# A minibinder against a TfoX N-terminal domain

The target is a TfoX N-terminal domain-containing protein from Pseudomonadota, and the binder is an 88-residue helical miniprotein. Every structure and outcome here comes from computer prediction, not from experiment.

Target sequence: MTETMNDVGLLLQRAREALPDLTLEEKRMFGGVCLMLRGNMLCHASKKGLMVRVGKDQETVALKLKHFAPCEGAGHPMPGFVIIEPKGLQGDKGLQTGLIMALEYVAALPVKKPKATATKPKIVSHRR

Starting design: SEEEEEIDEVRMLLYMLADMLISYIKRRLSGESESEEEEEETESDIGEGFDFFSDQFEDMPESAKKKVIGEITSLVFSIFILALKLAA

The binder lays its first helix across the target's strands and neighboring loops. Its M12, L13, M16 and M20 meet a hydrophobic surface that includes target F30, M41, M51, M78 and F81, while its D8, E9 and D19 pair with target lysines and an arginine. On helix 2, binder D45 hydrogen-bonds to the backbone of target F30 and G31, and binder F52 rests against target K27, M29 and M36.

Each round makes several replacements in the parent, the best design so far. Replacements always refer to binder residues.

## Helix 1 and the hydrophobic patch

Would E9S, M16V, D19R and E41R be a gain or a loss for binding? Binder E9 forms salt bridges with target R53 and K112, and M16 touches target F30, H44, M51 and M78. Binder D19 pairs with target K48, while E41 has no steady partner.

A large predicted loss, with no reliable placement on the target. Removing acids that face basic residues and shortening a central methionine could both contribute.

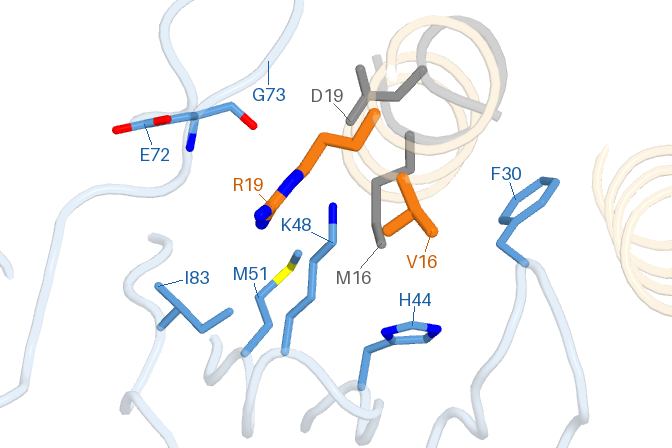
M16V and D19R near target F30, H44, K48 and M51, with old side chains gray, new ones orange and target residues blue. Throughout, dashed lines are the polar contacts of just the one model drawn; some don't hold up in repeat predictions, and the text doesn't count them.

Do Y15F, M16V, I22Y and Q56D improve affinity? Besides M16 in the patch, binder Y15 lies against target G73, H76 and M78, I22 touches target A74, and Q56 hydrogen-bonds to target K112.

No, predicted affinity drops sharply, and again the binder finds no convincing position. Suspicion falls on the shared M16V, since valine is short and less comfortable in a helix.

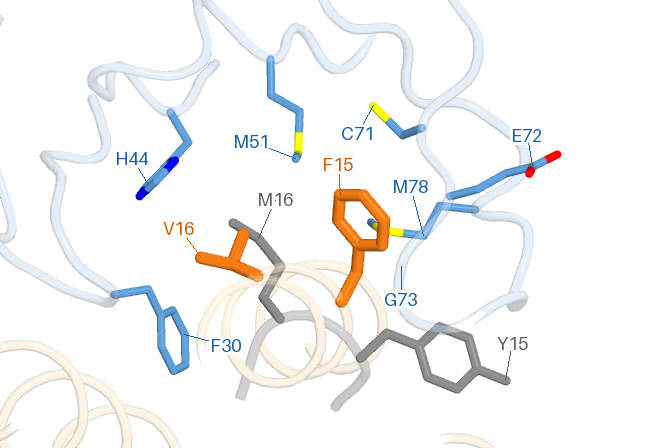
Y15F and M16V beside target F30, H44, M51, G73 and M78.

Is the binder improved by D19E, F52E and A87L? Binder D19 meets target K48, G73 and the A74 backbone, F52 covers target K27, M29 and M36, and A87 has no lasting contact.

It appears not; predicted binding hardly changes. E19 keeps the aspartate's interactions and rests more fully on target A74. E52 gives up target M36 but forms a salt bridge with target K27, perhaps an even trade. The parent stays.

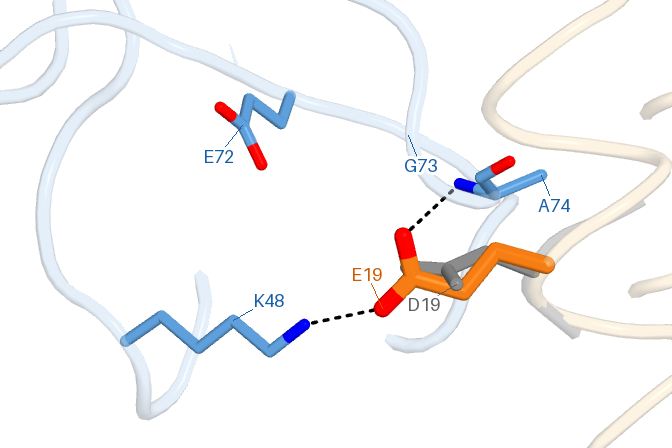
D19E beside target K48, G73 and A74.

## The loops around target F30 and A74

Are D8N, E9D and D45K bad news for binding? Binder D8 pairs with target K56, E9 with target R53 and K112, and D45 holds the backbone of target F30 and G31.

Yes, the prediction is far worse. N8 loses its partner, and D9 keeps its salt bridges but no longer lies along target R53. K45 loses the backbone hydrogen bonds and puts a positive charge near target R28, where it is probably repelled.

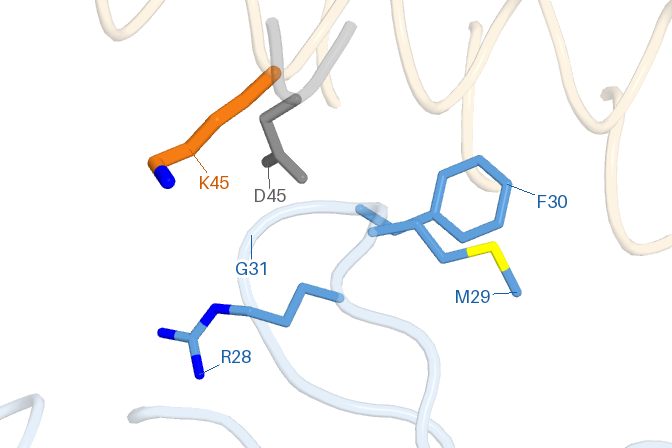
D45K beside target R28, M29, F30 and G31.

Would D19E, L21I and L75I be a gain or a loss? Binder D19 sits by target K48, G73 and A74, L21 has no regular target contact, and L75, on helix 3, grazes target A74 and H76.

A predicted gain, and this design becomes the parent. E19 again keeps the salt bridge and backbone hydrogen bond while leaning on target A74, and binder E5 picks up target L109. Neither isoleucine adds a contact. D19E also appeared in a neutral round, so it cannot simply take the credit.

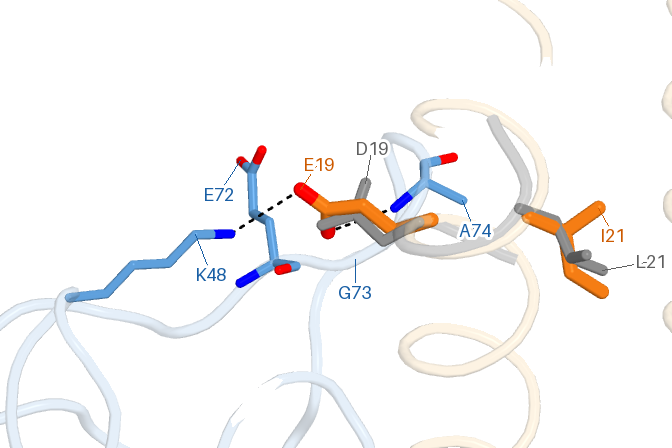
D19E and L21I, with target K48, G73 and A74.

Do D45H, D55W, D59Y and I75D improve affinity? Binder D45 holds the target's F30 loop, D55 and D59 meet target K115, and I75 just reaches target H76.

No, computed affinity falls steeply. H45 preserves the backbone hydrogen bonds and both aromatics find contacts, but the salt bridge to target K115 disappears. D75 may also disturb the binder's own packing by putting charge where a hydrophobic residue sits.

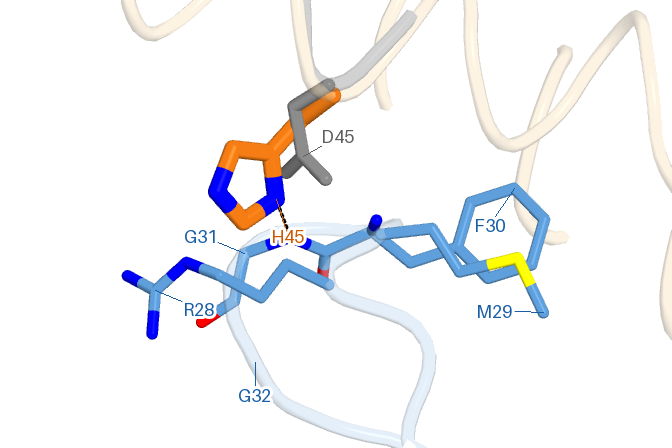
D45H against target R28 through G32.

Is the binder improved by Y15M, E19R, D45S and D55P? Binder Y15 touches target G73, H76 and M78, E19 pairs with target K48, D45 holds the F30 loop, and D55 meets target K115.

It appears not; modelled binding is much worse. M15 keeps the same neighbors, and S45 keeps the backbone hydrogen bonds. Likelier culprits are R19, which sets a like charge beside target K48, and P55, which loses its contact and may distort helix 2.

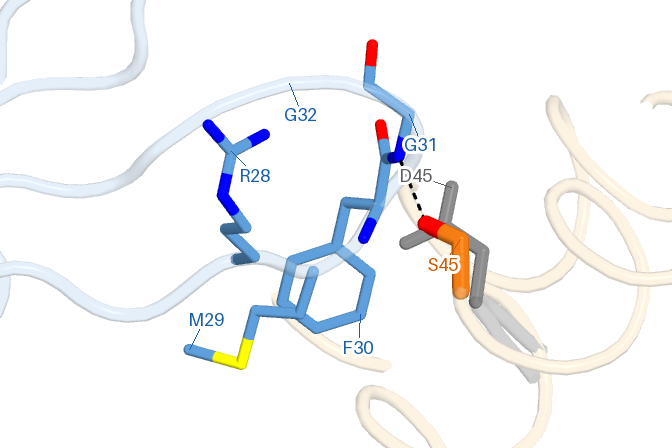
D45S beside target R28 through G32.

Are E9D, E19F, D45G and D55E bad news? In this parent, binder E9 bonds to the target M41 backbone as well as R53 and K112. Binder E19, D45 and D55 meet target K48, the F30 loop and K115, respectively.

Yes, predicted binding suffers badly. D9 keeps its salt bridges but misses the backbone, F19 retains only target G73, G45 merely brushes the loop, and E55 loses touch. Losing polar anchors at several sites probably loosens the whole fit.

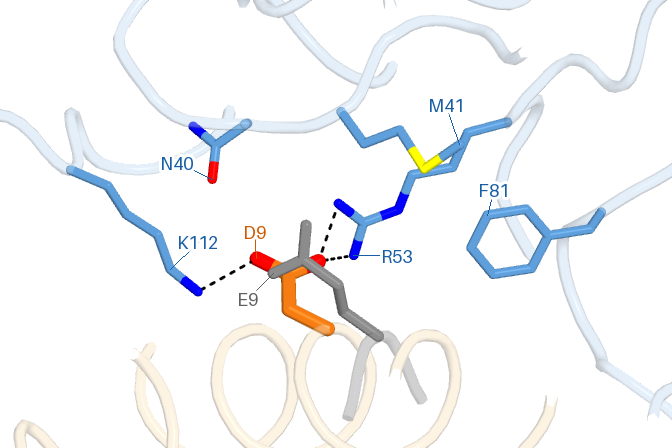
E9D among target M41, R53 and K112.

## The faces of helices 1 and 2

Would E4Y, M16V, A18M and E48W be a gain or a loss? Binder E4 pairs with target K56, and M16 sits in the hydrophobic patch. Binder A18 grazes target A74, and E48 grazes target R28 and M29.

A large predicted loss, without a dependable binding arrangement. All three designs carrying M16V share this result, which suggests that methionine's reach matters, although the replacement never appears alone.

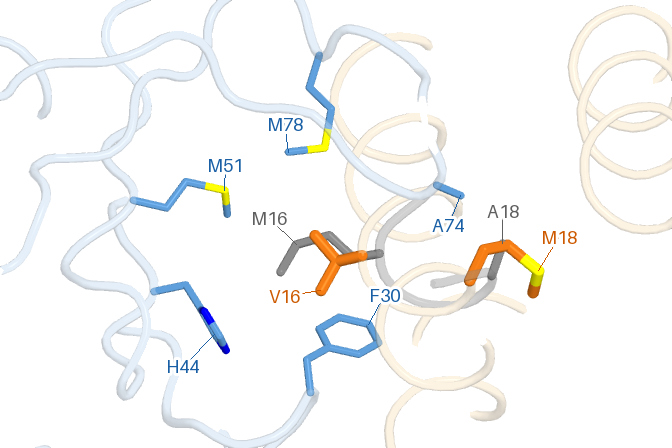
M16V and A18M near target F30, H44, M51, A74 and M78.

Do E9D, Y15Q, E41Q and D45N improve affinity? Binder E9 engages target M41, R53 and K112, and Y15 meets target G73, H76 and M78. Binder E41 skims target R28, and D45 holds the F30 loop.

No, expected affinity drops sharply. The binder shifts, Q15 loses target H76, and N45 makes no backbone hydrogen bonds. As in the preceding E9D round, binder E5 and M12 also lose contacts, so the shorter acid may pull helix 1 out of place.

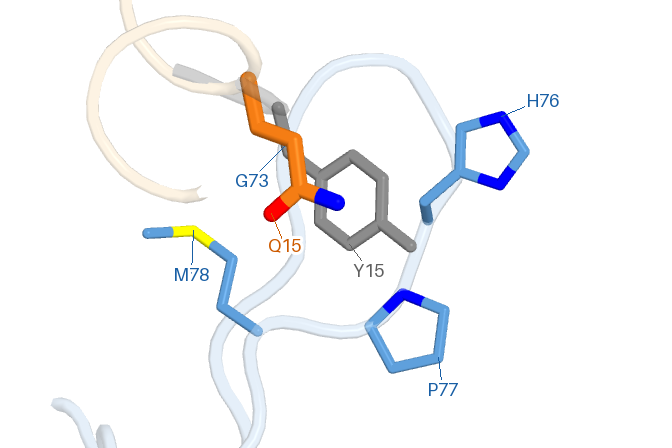
Y15Q beside target G73, H76 and M78.

Is the binder improved by E2I, D45I and G49F? Binder E2 touches target P110, D45 bonds to the loop backbone, and G49 sits lightly against target M29 and F30.

It appears not; the prediction worsens greatly. I2 keeps its contact, but I45 has no polar side-chain group and loses the loop. F49 meets target M29 and F30, yet binder L17 loses target F30 and binder F52 loses target M36, suggesting that the ring crowds its neighbors.

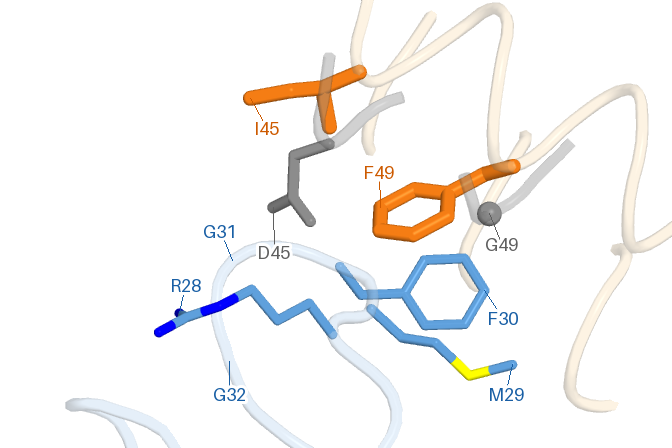
D45I and G49F beside target R28, M29, F30 and G31.

Are E2M, M12L, G49L and D59E bad news? Binder E2 touches target P110, and M12 nestles among target M41, M51, M78 and F81. Binder G49 borders target M29 and F30, and D59 pairs with target K115.

Yes, modelled binding is far weaker. M2, L12 and E59 keep their partners and L49 touches target F30, but the binder moves, and its E9, L13 and M16 lose contacts. Bulk at position 49 may again be acting as a wedge.

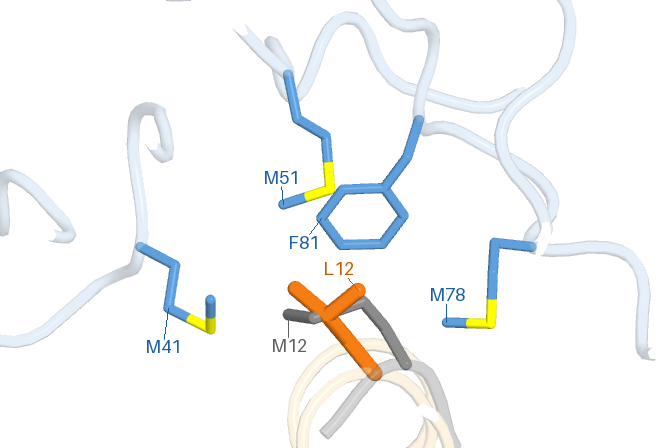
M12L among target M41, M51, M78 and F81.

## Polar contacts around the patch

Would L13Q, E19Q and I75N be a gain or a loss? Binder L13 touches target F30, E19 pairs with target K48, and I75 brushes target H76.

A predicted loss, plain but not drastic. Q19 gives up the salt bridge, Q13 stays against target F30, and N75 hydrogen-bonds to target H76. The new bond may not repay the cost of making two hydrophobic positions polar.

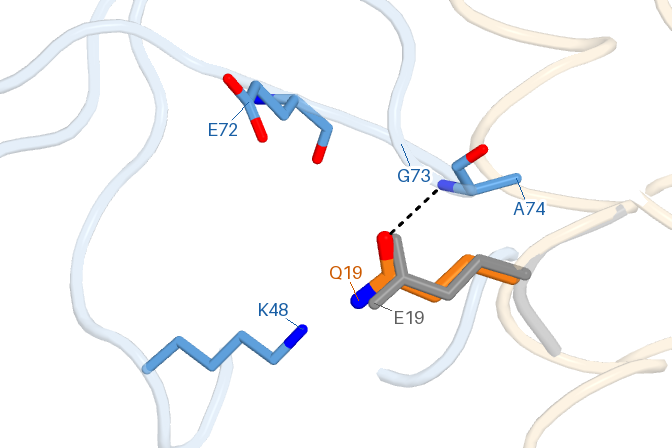
E19Q beside target K48, G73 and A74.

Do E9P, D45F, F52H and Q56M improve affinity? Binder E9 engages target M41, R53 and K112, and D45 holds the F30 loop. Binder F52 covers target K27, M29 and M36, and Q56 bonds to target K112.

No, predicted affinity plunges. P9 loses its salt bridges and may bend helix 1, F45 lies on the loop without hydrogen bonds, H52 misses target M36, and M56 loses its partner. The added hydrophobic contact seems a poor substitute for the polar interactions.

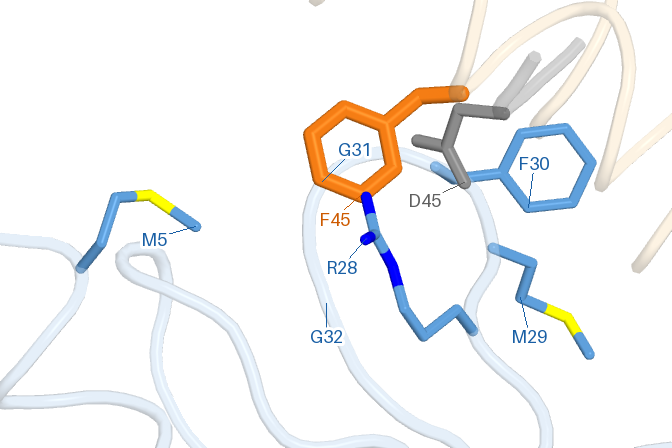
D45F against target R28, M29, F30 and G31.

Is the binder improved by M20Q, D45S, E48A and S78Q? Binder M20 touches target F30, D45 holds the loop backbone, E48 skims target R28 and M29, and S78 has no steady partner.

It appears so; predicted binding improves, and this becomes the parent. Q20 stays against target F30, and S45 keeps the backbone hydrogen bonds, though binder E2 and E5 lose contacts. A small hydroxyl may suit the loop at less cost than a partly buried charge. However, D45S also appeared in a much weaker design, and the contacts do not explain the gain.

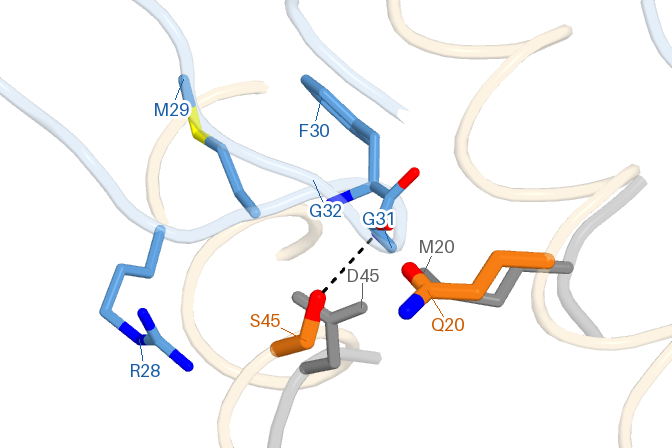
D45S and M20Q near target R28 through G32.

Are E19A, I22M, F52E and Q56T bad news? Binder E19 pairs with target K48, I22 grazes target A74, F52 covers target K27, M29 and M36, and Q56 bonds to target K112.

Neither good nor bad, by prediction, so the parent stays. A19 loses the salt bridge and backbone hydrogen bond, while E52 pairs with target K27 and K112, and T56 keeps its hydrogen bond. The changes may offset one another, but the salt bridge at position 19 looks dispensable here.

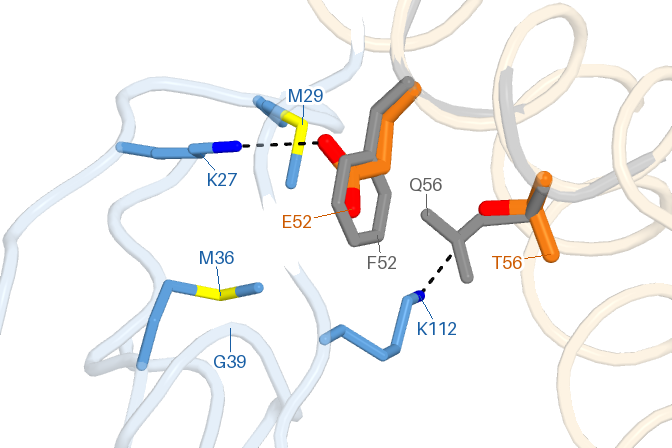
F52E and Q56T near target K27, M29, M36 and K112.

## The rim and the approach to target R28

Would I22M, I69K and E71S be a gain or a loss? Binder I22 only brushes target A74, while I69 and E71 make no lasting target contact.

Neither one is predicted, and the parent is kept. The new side chains remain just as peripheral, which probably explains the result. Binder Q78 gains a hydrogen bond to target H76 without evident benefit.

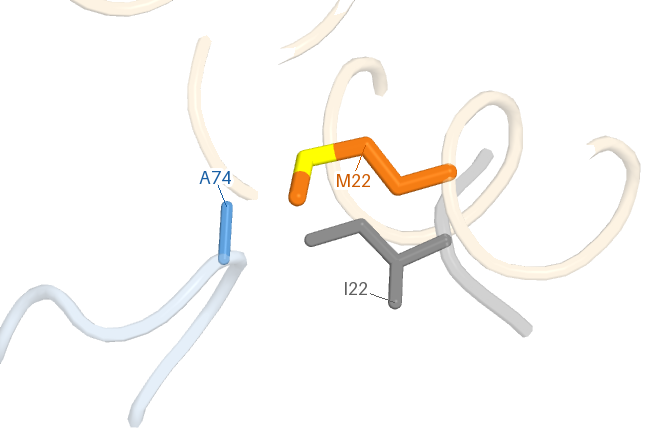
I22M beside target A74.

Do E9L, E41Y, S45E and F52H improve affinity? Binder E9 pairs with target R53 and K112, and E41 now pairs with target R28. Binder S45 bonds to the target F30 and G31 backbone, and F52 covers target K27, M29 and M36.

No, computed affinity plainly drops. L9 and Y41 keep contact but forfeit the salt bridges, E45 loses the bond to target F30, and H52 retains only target M29. Several weakened contacts probably add up.

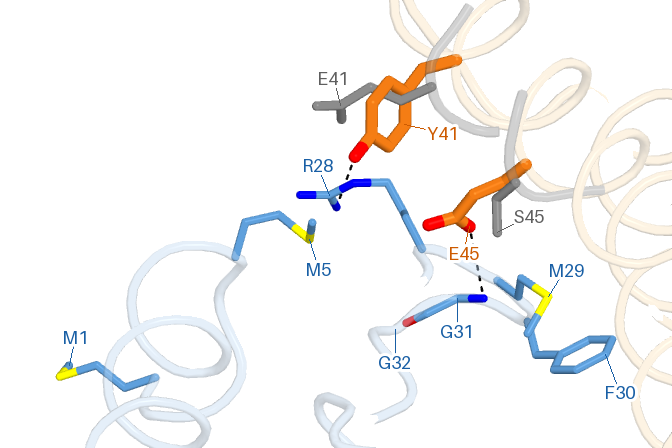
S45E and E41Y near target R28, M29, F30 and G31.

## What this target wants

The best design overall carries D19E, L21I and L75I, followed by M20Q, D45S, E48A and S78Q. It is predicted to bind better than the starting design, with a confidently modelled interface.

Final design: SEEEEEIDEVRMLLYMLAEQIISYIKRRLSGESESEEEEEETESSIGAGFDFFSDQFEDMPESAKKKVIGEITSIVFQIFILALKLAA

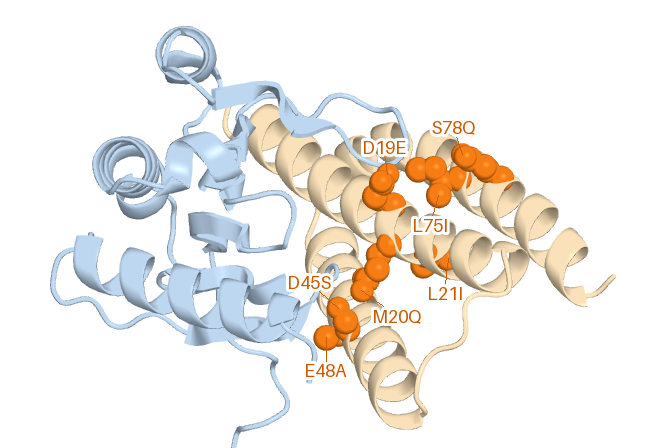
The final complex, with the target pale blue, the binder pale orange and side chains that differ from the start as orange spheres.

Because replacements always come in groups, each preference is an inference. The predictions favor a hydrophobic face on helix 1: binder M12 and M16 reaching into the target's methionine-rich patch, L13 and L17 against target F30, and Y15 beside target H76 and M78.

Around that face, they favor acids opposite the target's basic residues: binder D8 at target K56, E9 at target R53 and K112, and E41 at target R28. Every design that replaces E9 fares worse, even with aspartate. Binder E19 suits target K48, although alanine can be tolerated.

On helix 2, they favor serine or aspartate at position 45, a small side chain that hydrogen-bonds to the target F30 and G31 backbone. Position 52 accepts phenylalanine or glutamate, and position 56 accepts glutamine or threonine bonding to target K112.

The predictions argue against valine at binder position 16, positive charge at 19 or 45, hydrophobic side chains at 45, bulk in place of G49, polar residues at 75, and proline within the binding helices.